# Side-chain swaps in an antibody Fv against a bacterial DUF465 protein

The starting design is an antibody Fv that sits over the C-terminal end of a bacterial DUF465 domain-containing protein. All structures and binding outcomes here are predictions from modelled complexes, not measurements.

Target: MDQRERELMEKYAPQDEELRTLQGEHALYGKQLEKLESKPYRTPAEDMQVKQLKKQKLEAKTKLVAILERYAREA

Starting design: VH: QVQLVQSGAEVKKPGSSVKVSCKASGGSFNSGGLSWVRQAPGQGLEWMGGIIIKIGFTNYAQKFQGRVTITADESTSTAYMELSSLRSEDTAVYYCARFAREVFGYLFWGQGTLVTVSS VL: DIQMTQSPSSLSASVGDRVTITCRASQSIGSYLNWYQQKPGKAPKLLIYAASNLASGVPSRFSGSGSGTDFTLTISSLQPEDFATYYCQQYDNKPFTFGQGTKVEIK

Structure prediction before any mutation:
Amino acid sequence: MDQRERELMEKYAPQDEELRTLQGEHALYGKQLEKLESKPYRTPAEDMQVKQLKKQKLEAKTKLVAILERYAREA
Amino acid sequence: QVQLVQSGAEVKKPGSSVKVSCKASGGSFNSGGLSWVRQAPGQGLEWMGGIIIKIGFTNYAQKFQGRVTITADESTSTAYMELSSLRSEDTAVYYCARFAREVFGYLFWGQGTLVTVSS
Amino acid sequence: DIQMTQSPSSLSASVGDRVTITCRASQSIGSYLNWYQQKPGKAPKLLIYAASNLASGVPSRFSGSGSGTDFTLTISSLQPEDFATYYCQQYDNKPFTFGQGTKVEIK
Repeated sequence: MDQRERELMEKYAPQDEELRTLQGEHALYGKQLEKLESKPYRTPAEDMQVKQLKKQKLEAKTKLVAILERYAREA
Repeated sequence: QVQLVQSGAEVKKPGSSVKVSCKASGGSFNSGGLSWVRQAPGQGLEWMGGIIIKIGFTNYAQKFQGRVTITADESTSTAYMELSSLRSEDTAVYYCARFAREVFGYLFWGQGTLVTVSS
Repeated sequence: DIQMTQSPSSLSASVGDRVTITCRASQSIGSYLNWYQQKPGKAPKLLIYAASNLASGVPSRFSGSGSGTDFTLTISSLQPEDFATYYCQQYDNKPFTFGQGTKVEIK
């Protein structure tokens, strides 16, 4: 998360449950990825799980950034 | 579908305050931002500030910081702008404008409220 | 604050003319620029959002272009109802400043 995104999160998240939920989901997917990617070996099923987690993490971040940028420009 | 109806014209003395209301109907009141924009006679448009209604977050132009207060009441679907320490140069038409997410811009505007500050 | 400078400040044109109005920002605003039309005694009406997108119900003779600092509003064939004042507004950074306006008058 870049500096602008962190600043917008600090500004808006305290009063927005959706932002806090997306932040939590993004962090959770990130922790799950760290666990899988730290392994010396992964099964084909675990490699598929890594792909799915990367997609879910990106989706959560995309939604989060869209909300932040909207708030920054709607008032 | 969304309509914004503002309170009526006001005549004020220098040093006093004015509070303009903006009642919204149609659509969801807390689904976007609401801003206040003024226009002095024969002049251009000037953004004063706004509120993200869902979260109650306000921003003000530096020029008005300390003199303007923007609020919203979800129970009545009404936003307010209060400007204090009025001067003759505050004579203007004051508009509320509603941000519409689908066009990413201010699609809905109130009819304007003339505030005249005369000494 | 981001300064928005419109050019020209006023112009005279005939029905059917192609009209071009420019707006320059004092720093890059990406594509976060709106165009409004305002007639005397009326609130502004949104024409173009995000630099180039036509708002719903706005005639296709209106178009917008540009990004960064230089933006253009074009009316391809001016109609009698288009005589008005036009404003650009940036909404990349607060305060959301407007240009000084361009008055389009009948020749």

Numbering is sequential along each chain. Binder residues are marked heavy or light, and unmarked residues belong to the target.

Heavy I52, I55 and F57 cover a patch formed by K11, Y12, Q15, D16 and Y71. Heavy F99 and F104 and light Y32, Y91 and F96 surround R73. Salt bridges join light D92 to R73, heavy R101 to E74 and heavy K54 to E18. Heavy N59, heavy Y106 and light K94 hydrogen-bond to the backbone of the terminal residues, E74 and A75. This design is the current lead at the outset.

## Heavy G33->R + light Y32->W

Introducing heavy G33->R + light Y32->W is predicted to lower binding sharply. Heavy G33 originally grazes E74 and A75, and light Y32 rests against R73. The mutant cannot be placed reliably, so its contacts are unknown, but the glycine may leave space that the target's tail needs.

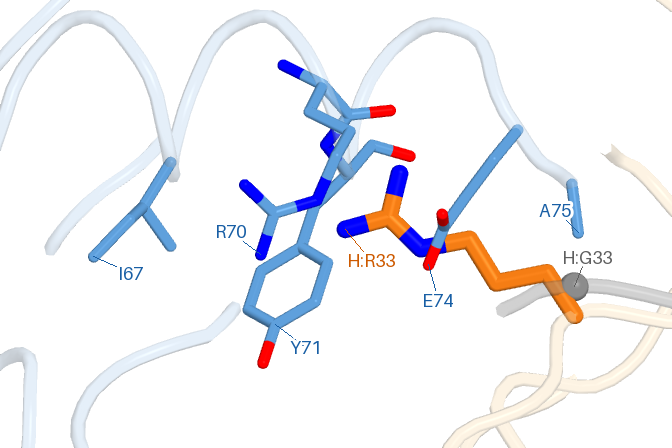
Heavy G33->R overlaid on the earlier pose near R70, Y71, E74 and A75, with the old side chain gray, the new one orange and target residues blue. Dashes in these pictures mark polar contacts in a single prediction; the description keeps to bonds found in a majority of the models.

## Heavy F57->L + heavy Y106->L

This pair is expected to leave complex formation about the same. Heavy L57 lies against K11 and Y12 as the phenylalanine does, suggesting that a ring is dispensable there. Heavy L106 gives up the hydrogen bond to the E74 backbone, while a new one from heavy N59 to K11 may compensate. Neither swap is kept.

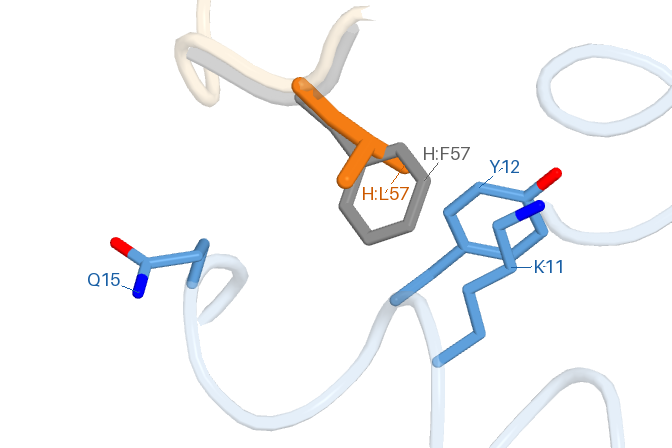
Heavy F57->L beside K11, Y12 and Q15.

## Heavy F57->R + light Y32->I

This mutant shows reduced predicted binding. Both new side chains retain the old packing, but heavy R57 brings a positive charge close to K11, a plausible source of repulsion. Heavy K54 also loses its salt bridge to E18.

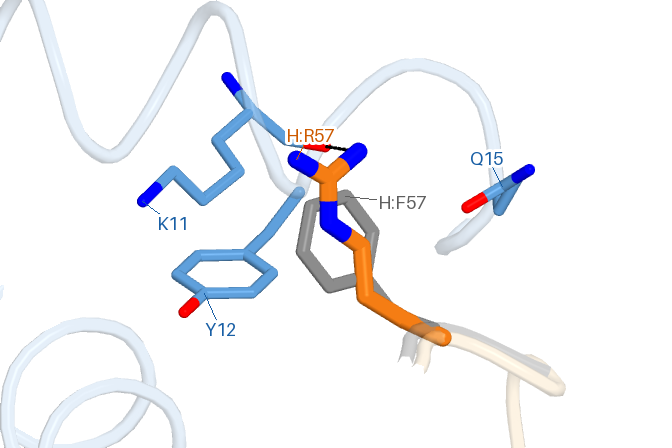
Heavy F57->R beside K11, Y12 and Q15.

## Heavy G33->Y + heavy N59->F

With these swaps, computed affinity falls steeply. No dependable pose emerges. Phenylalanine cannot reproduce the hydrogen bond from heavy N59 to the A75 backbone, and bulk at heavy 33 may again crowd the tail.

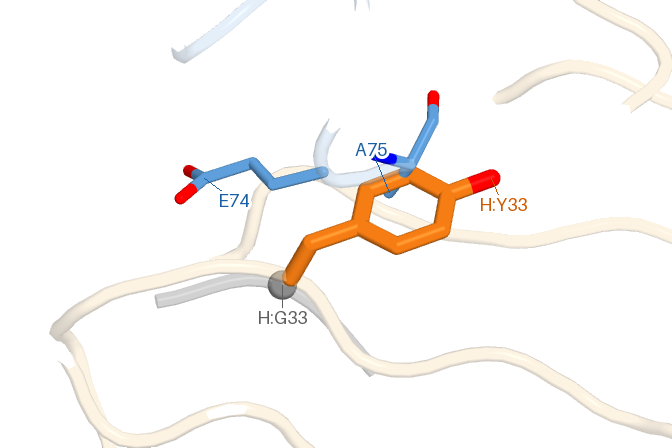
Heavy G33->Y overlaid on the earlier pose near E74 and A75.

## Heavy G32->K + heavy I52->V

Here predicted binding is far below that of the current lead. Heavy G32 originally brushes E74, and heavy I52 sits against Y12 and Y71. Valine could thin that hydrophobic contact and lysine could disturb the glycine's loop, but the pose is too uncertain to tell.

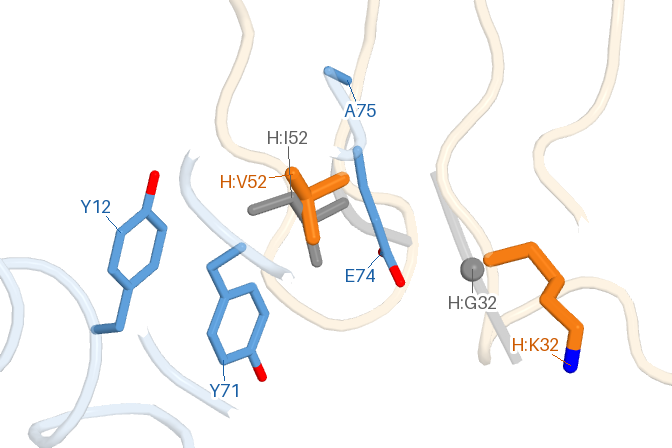
Heavy I52->V and heavy G32->K with Y12, Y71, E74 and A75.

## Heavy N59->W + heavy Y106->E

This mutant is expected to bind much more weakly than the current lead. Both original residues hydrogen-bond to the tail's backbone, and without them the model finds no convincing arrangement. Since leucine is tolerated at heavy 106, the bulky tryptophan or a negative charge near the acidic tail are likelier causes than loss of the tyrosine.

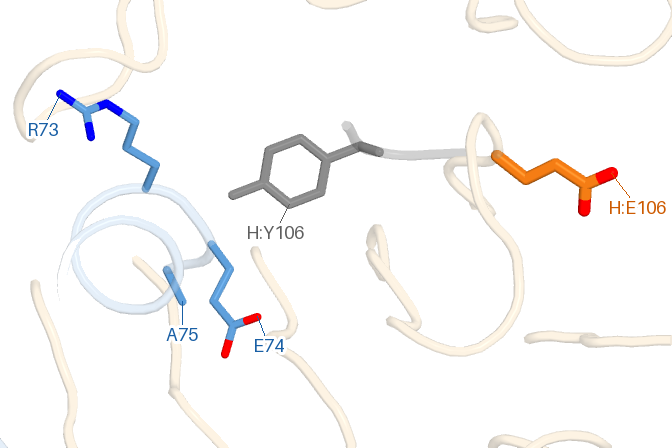
Heavy Y106->E overlaid on the earlier pose near R73, E74 and A75.

## Light Y32->R + light D92->Y

Introducing this pair is expected to lower binding. Light R32 trades packing on R73 for a salt bridge to E69, but also approaches the positive R4. Light Y92 finds no stable partner in place of the salt bridge to R73. Weakening the hold on R73 probably outweighs the new ion pair.

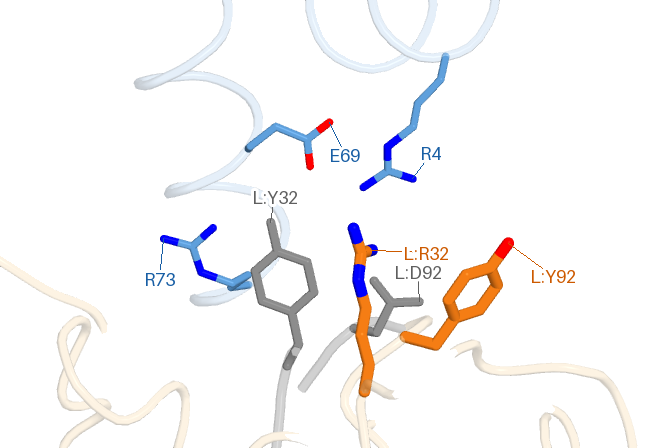
Light Y32->R and light D92->Y with R4, E69 and R73.

## Heavy F57->N + light Y91->R

These swaps are predicted to favor complex formation, and the mutant becomes the current lead. Heavy N57 keeps contact with Y12 and adds a hydrogen bond to the K11 backbone. Light R91 exchanges packing on R73 for hydrogen bonds to the backbone of R73 and A75. Heavy S35 and Y106 now bond to A75, while heavy N59 releases it and the salt bridge to E18 disappears. Both swaps supply donors for backbone oxygens, though their contributions cannot be separated.

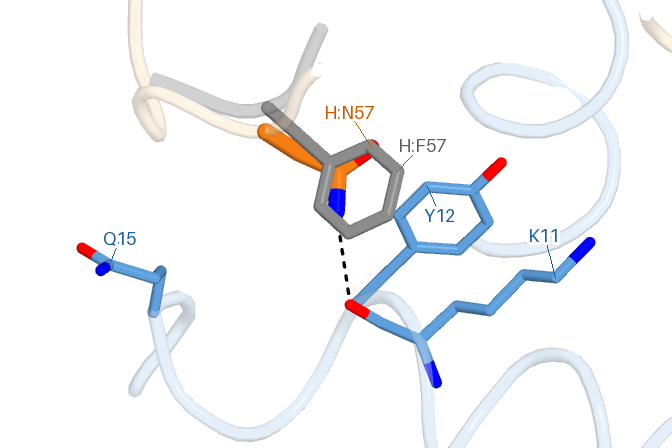
Heavy F57->N beside K11, Y12 and Q15.

## Heavy I55->K + heavy F104->Y

This mutant shows essentially unchanged predicted binding and is set aside. Heavy K55 only skims Q15, D16 and Y71, whereas the isoleucine packs against Q15 and Y71. Heavy Y104 loses contact with R73. New hydrogen bonds, from the heavy T58 backbone to K11 and heavy N59 to Y12, may offset these losses.

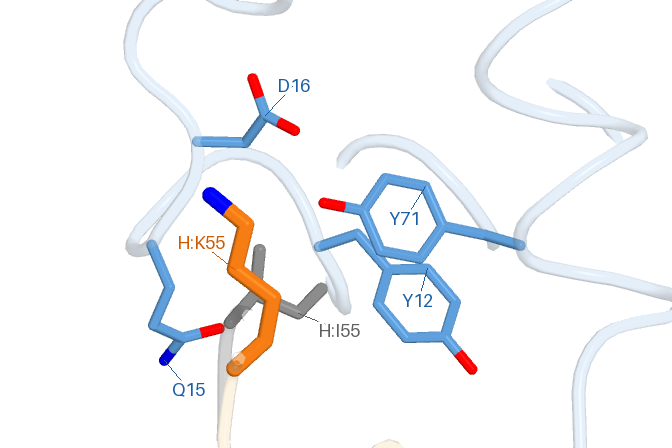
Heavy I55->K near Y12, Q15, D16 and Y71.

## Heavy R101->L + light N93->F

When the binder takes these swaps, its modelled affinity falls. Heavy L101 still touches R70 and removes a like-charge pairing, but forfeits the salt bridge to E74. Light 93 hardly reaches R4 in either form, so the lost bridge is the more visible explanation.

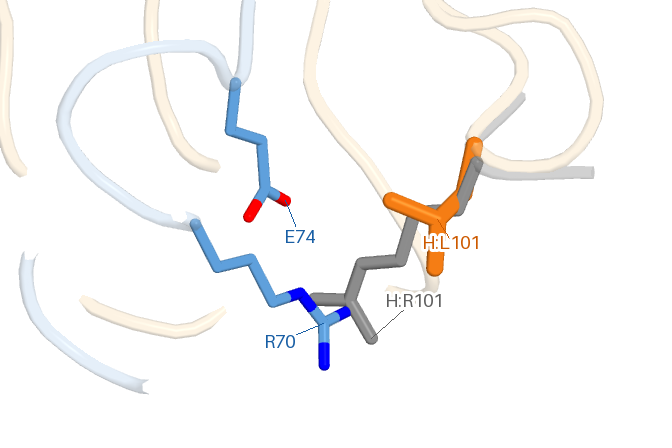
Heavy R101->L with R70 and E74.

## Heavy S35->M + heavy R101->W

Predicted binding drops far below the current lead. The mutant has no trustworthy pose. Methionine lacks the hydroxyl through which heavy S35 bonds to A75, tryptophan cannot form a salt bridge with E74, and both may crowd the tail.

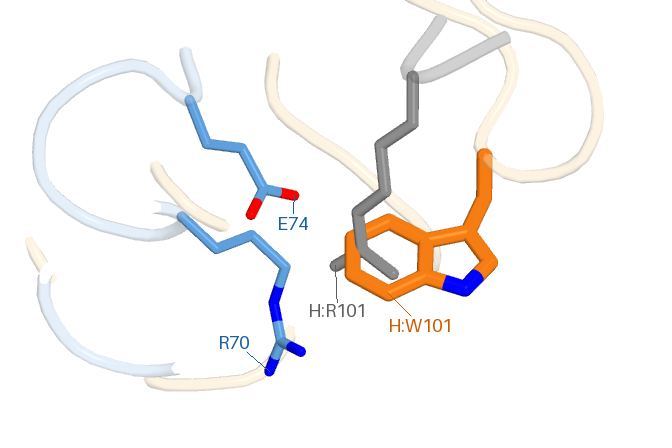
Heavy R101->W overlaid on the earlier pose near R70 and E74.

## Heavy F104->Y + light F96->R

This mutant is predicted to bind more strongly than the current lead, which it replaces. Light F96 only packs against R73 and A75, whereas light R96 hydrogen-bonds to the backbone from A72 through A75. A guanidinium group suits the carbonyls exposed where a helix ends. Light K94 also gains a bond to Y12. Heavy Y104 again loses contact with R73, making the arginine the likelier contributor, although it is not tested alone.

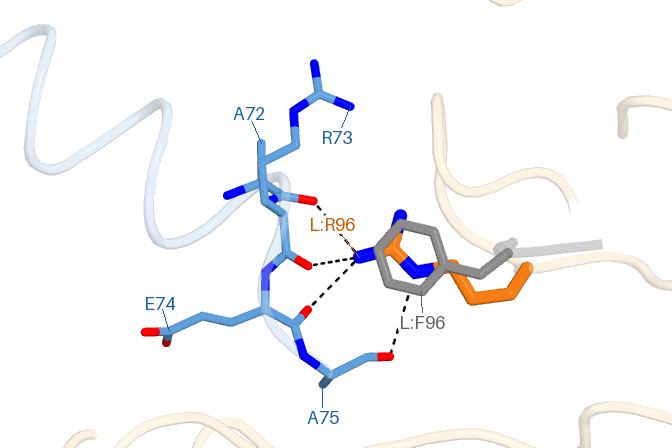
Light F96->R with A72, R73, E74 and A75.

## Light N53->S + light N93->D

Introducing these swaps is predicted to leave binding intact. Neither position engages the target consistently before or after, and neither swap is retained.

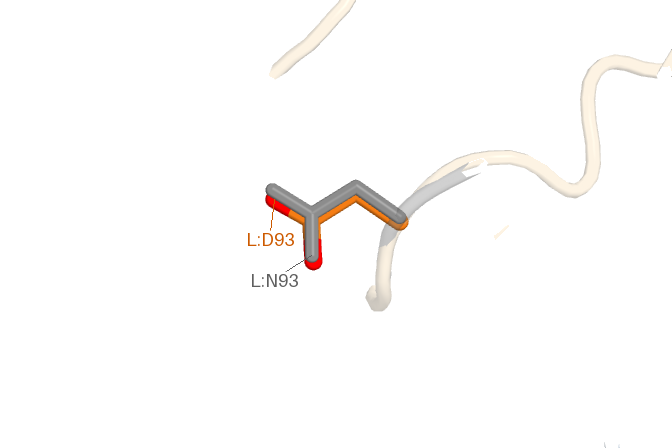
Light N93->D, with no target residue close enough to be drawn.

## Heavy F99->G + light R91->Y

This combination is expected to favor complex formation and becomes the current lead. Glycine removes the packing of heavy F99 against R73 and E74. Light 91 returns to tyrosine, keeping its main-chain bond to R73 and replacing side-chain hydrogen bonds with packing on that residue. Heavy Y104 now meets E74 and light Y32 bonds to E69, while heavy R101 loses its salt bridge. Removing the ring at heavy 99 may let the tail settle, and light R96 may make a neighboring arginine redundant.

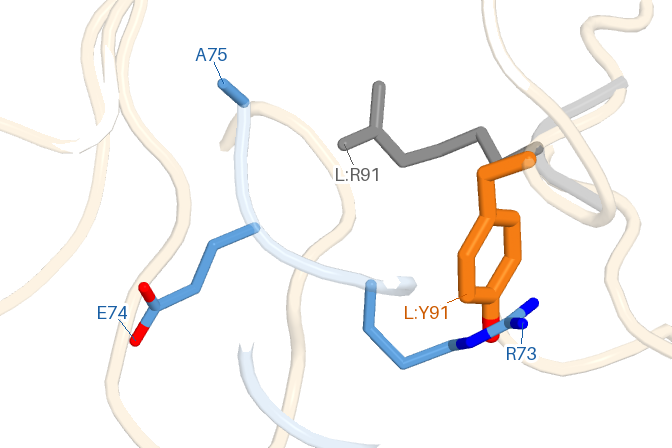
Light R91->Y with R73, E74 and A75.

## Heavy G32->T + light K94->H

This mutant shows reduced predicted binding. Heavy 32 remains marginal to E74. Light H94 keeps the bond to the E74 backbone but loses those to Y12 and the Y71 backbone, probably because histidine lacks the reach and steady charge of lysine.

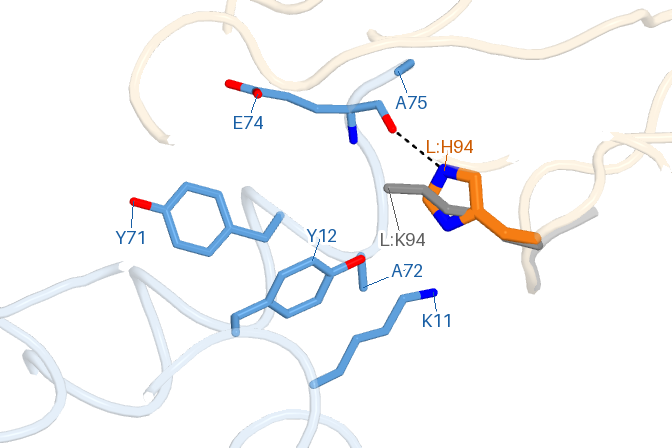
Light K94->H among Y12, Y71, E74 and A75.

## The final design

The best design overall carries heavy F57->N + heavy F99->G + heavy F104->Y + light F96->R, with light Y91 restored. It is predicted to bind far better than the start, through a confidently modelled interface.

Final design: VH: QVQLVQSGAEVKKPGSSVKVSCKASGGSFNSGGLSWVRQAPGQGLEWMGGIIIKIGNTNYAQKFQGRVTITADESTSTAYMELSSLRSEDTAVYYCARGAREVYGYLFWGQGTLVTVSS VL: DIQMTQSPSSLSASVGDRVTITCRASQSIGSYLNWYQQKPGKAPKLLIYAASNLASGVPSRFSGSGSGTDFTLTISSLQPEDFATYYCQQYDNKPRTFGQGTKVEIK

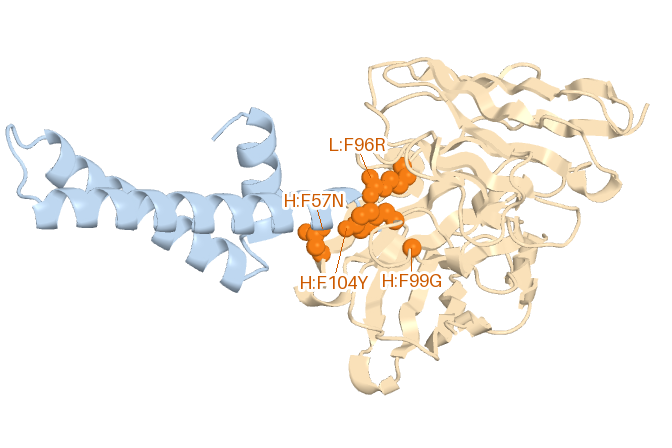
The whole final complex, with the target pale blue, the binder pale orange and side chains that differ from the start as orange spheres.

## What the predictions favor

The predictions favor hydrogen-bond donors around the target's terminal backbone: long, positive side chains at light 94 and 96, and hydroxyls at heavy 35 and 106. The R73 side chain is flanked by tyrosines at light 32 and 91 and heavy 104, with the light D92 backbone bonding to the same residue. On the adjoining patch, hydrophobic heavy I52 and I55 cover Y12 and Y71 between them, while a neutral, polar heavy N57 bonds to K11 and Q15. Glycine at heavy 32, 33 and 99 appears to give the tail room.

Because every swap is tested in a pair, the cautions are inferences. The models argue against bulk at heavy 33, 35 and 59, positive charge beside K11, negative charge at heavy 106, hydrophobic replacements for heavy R101, and a shorter side chain at light 94.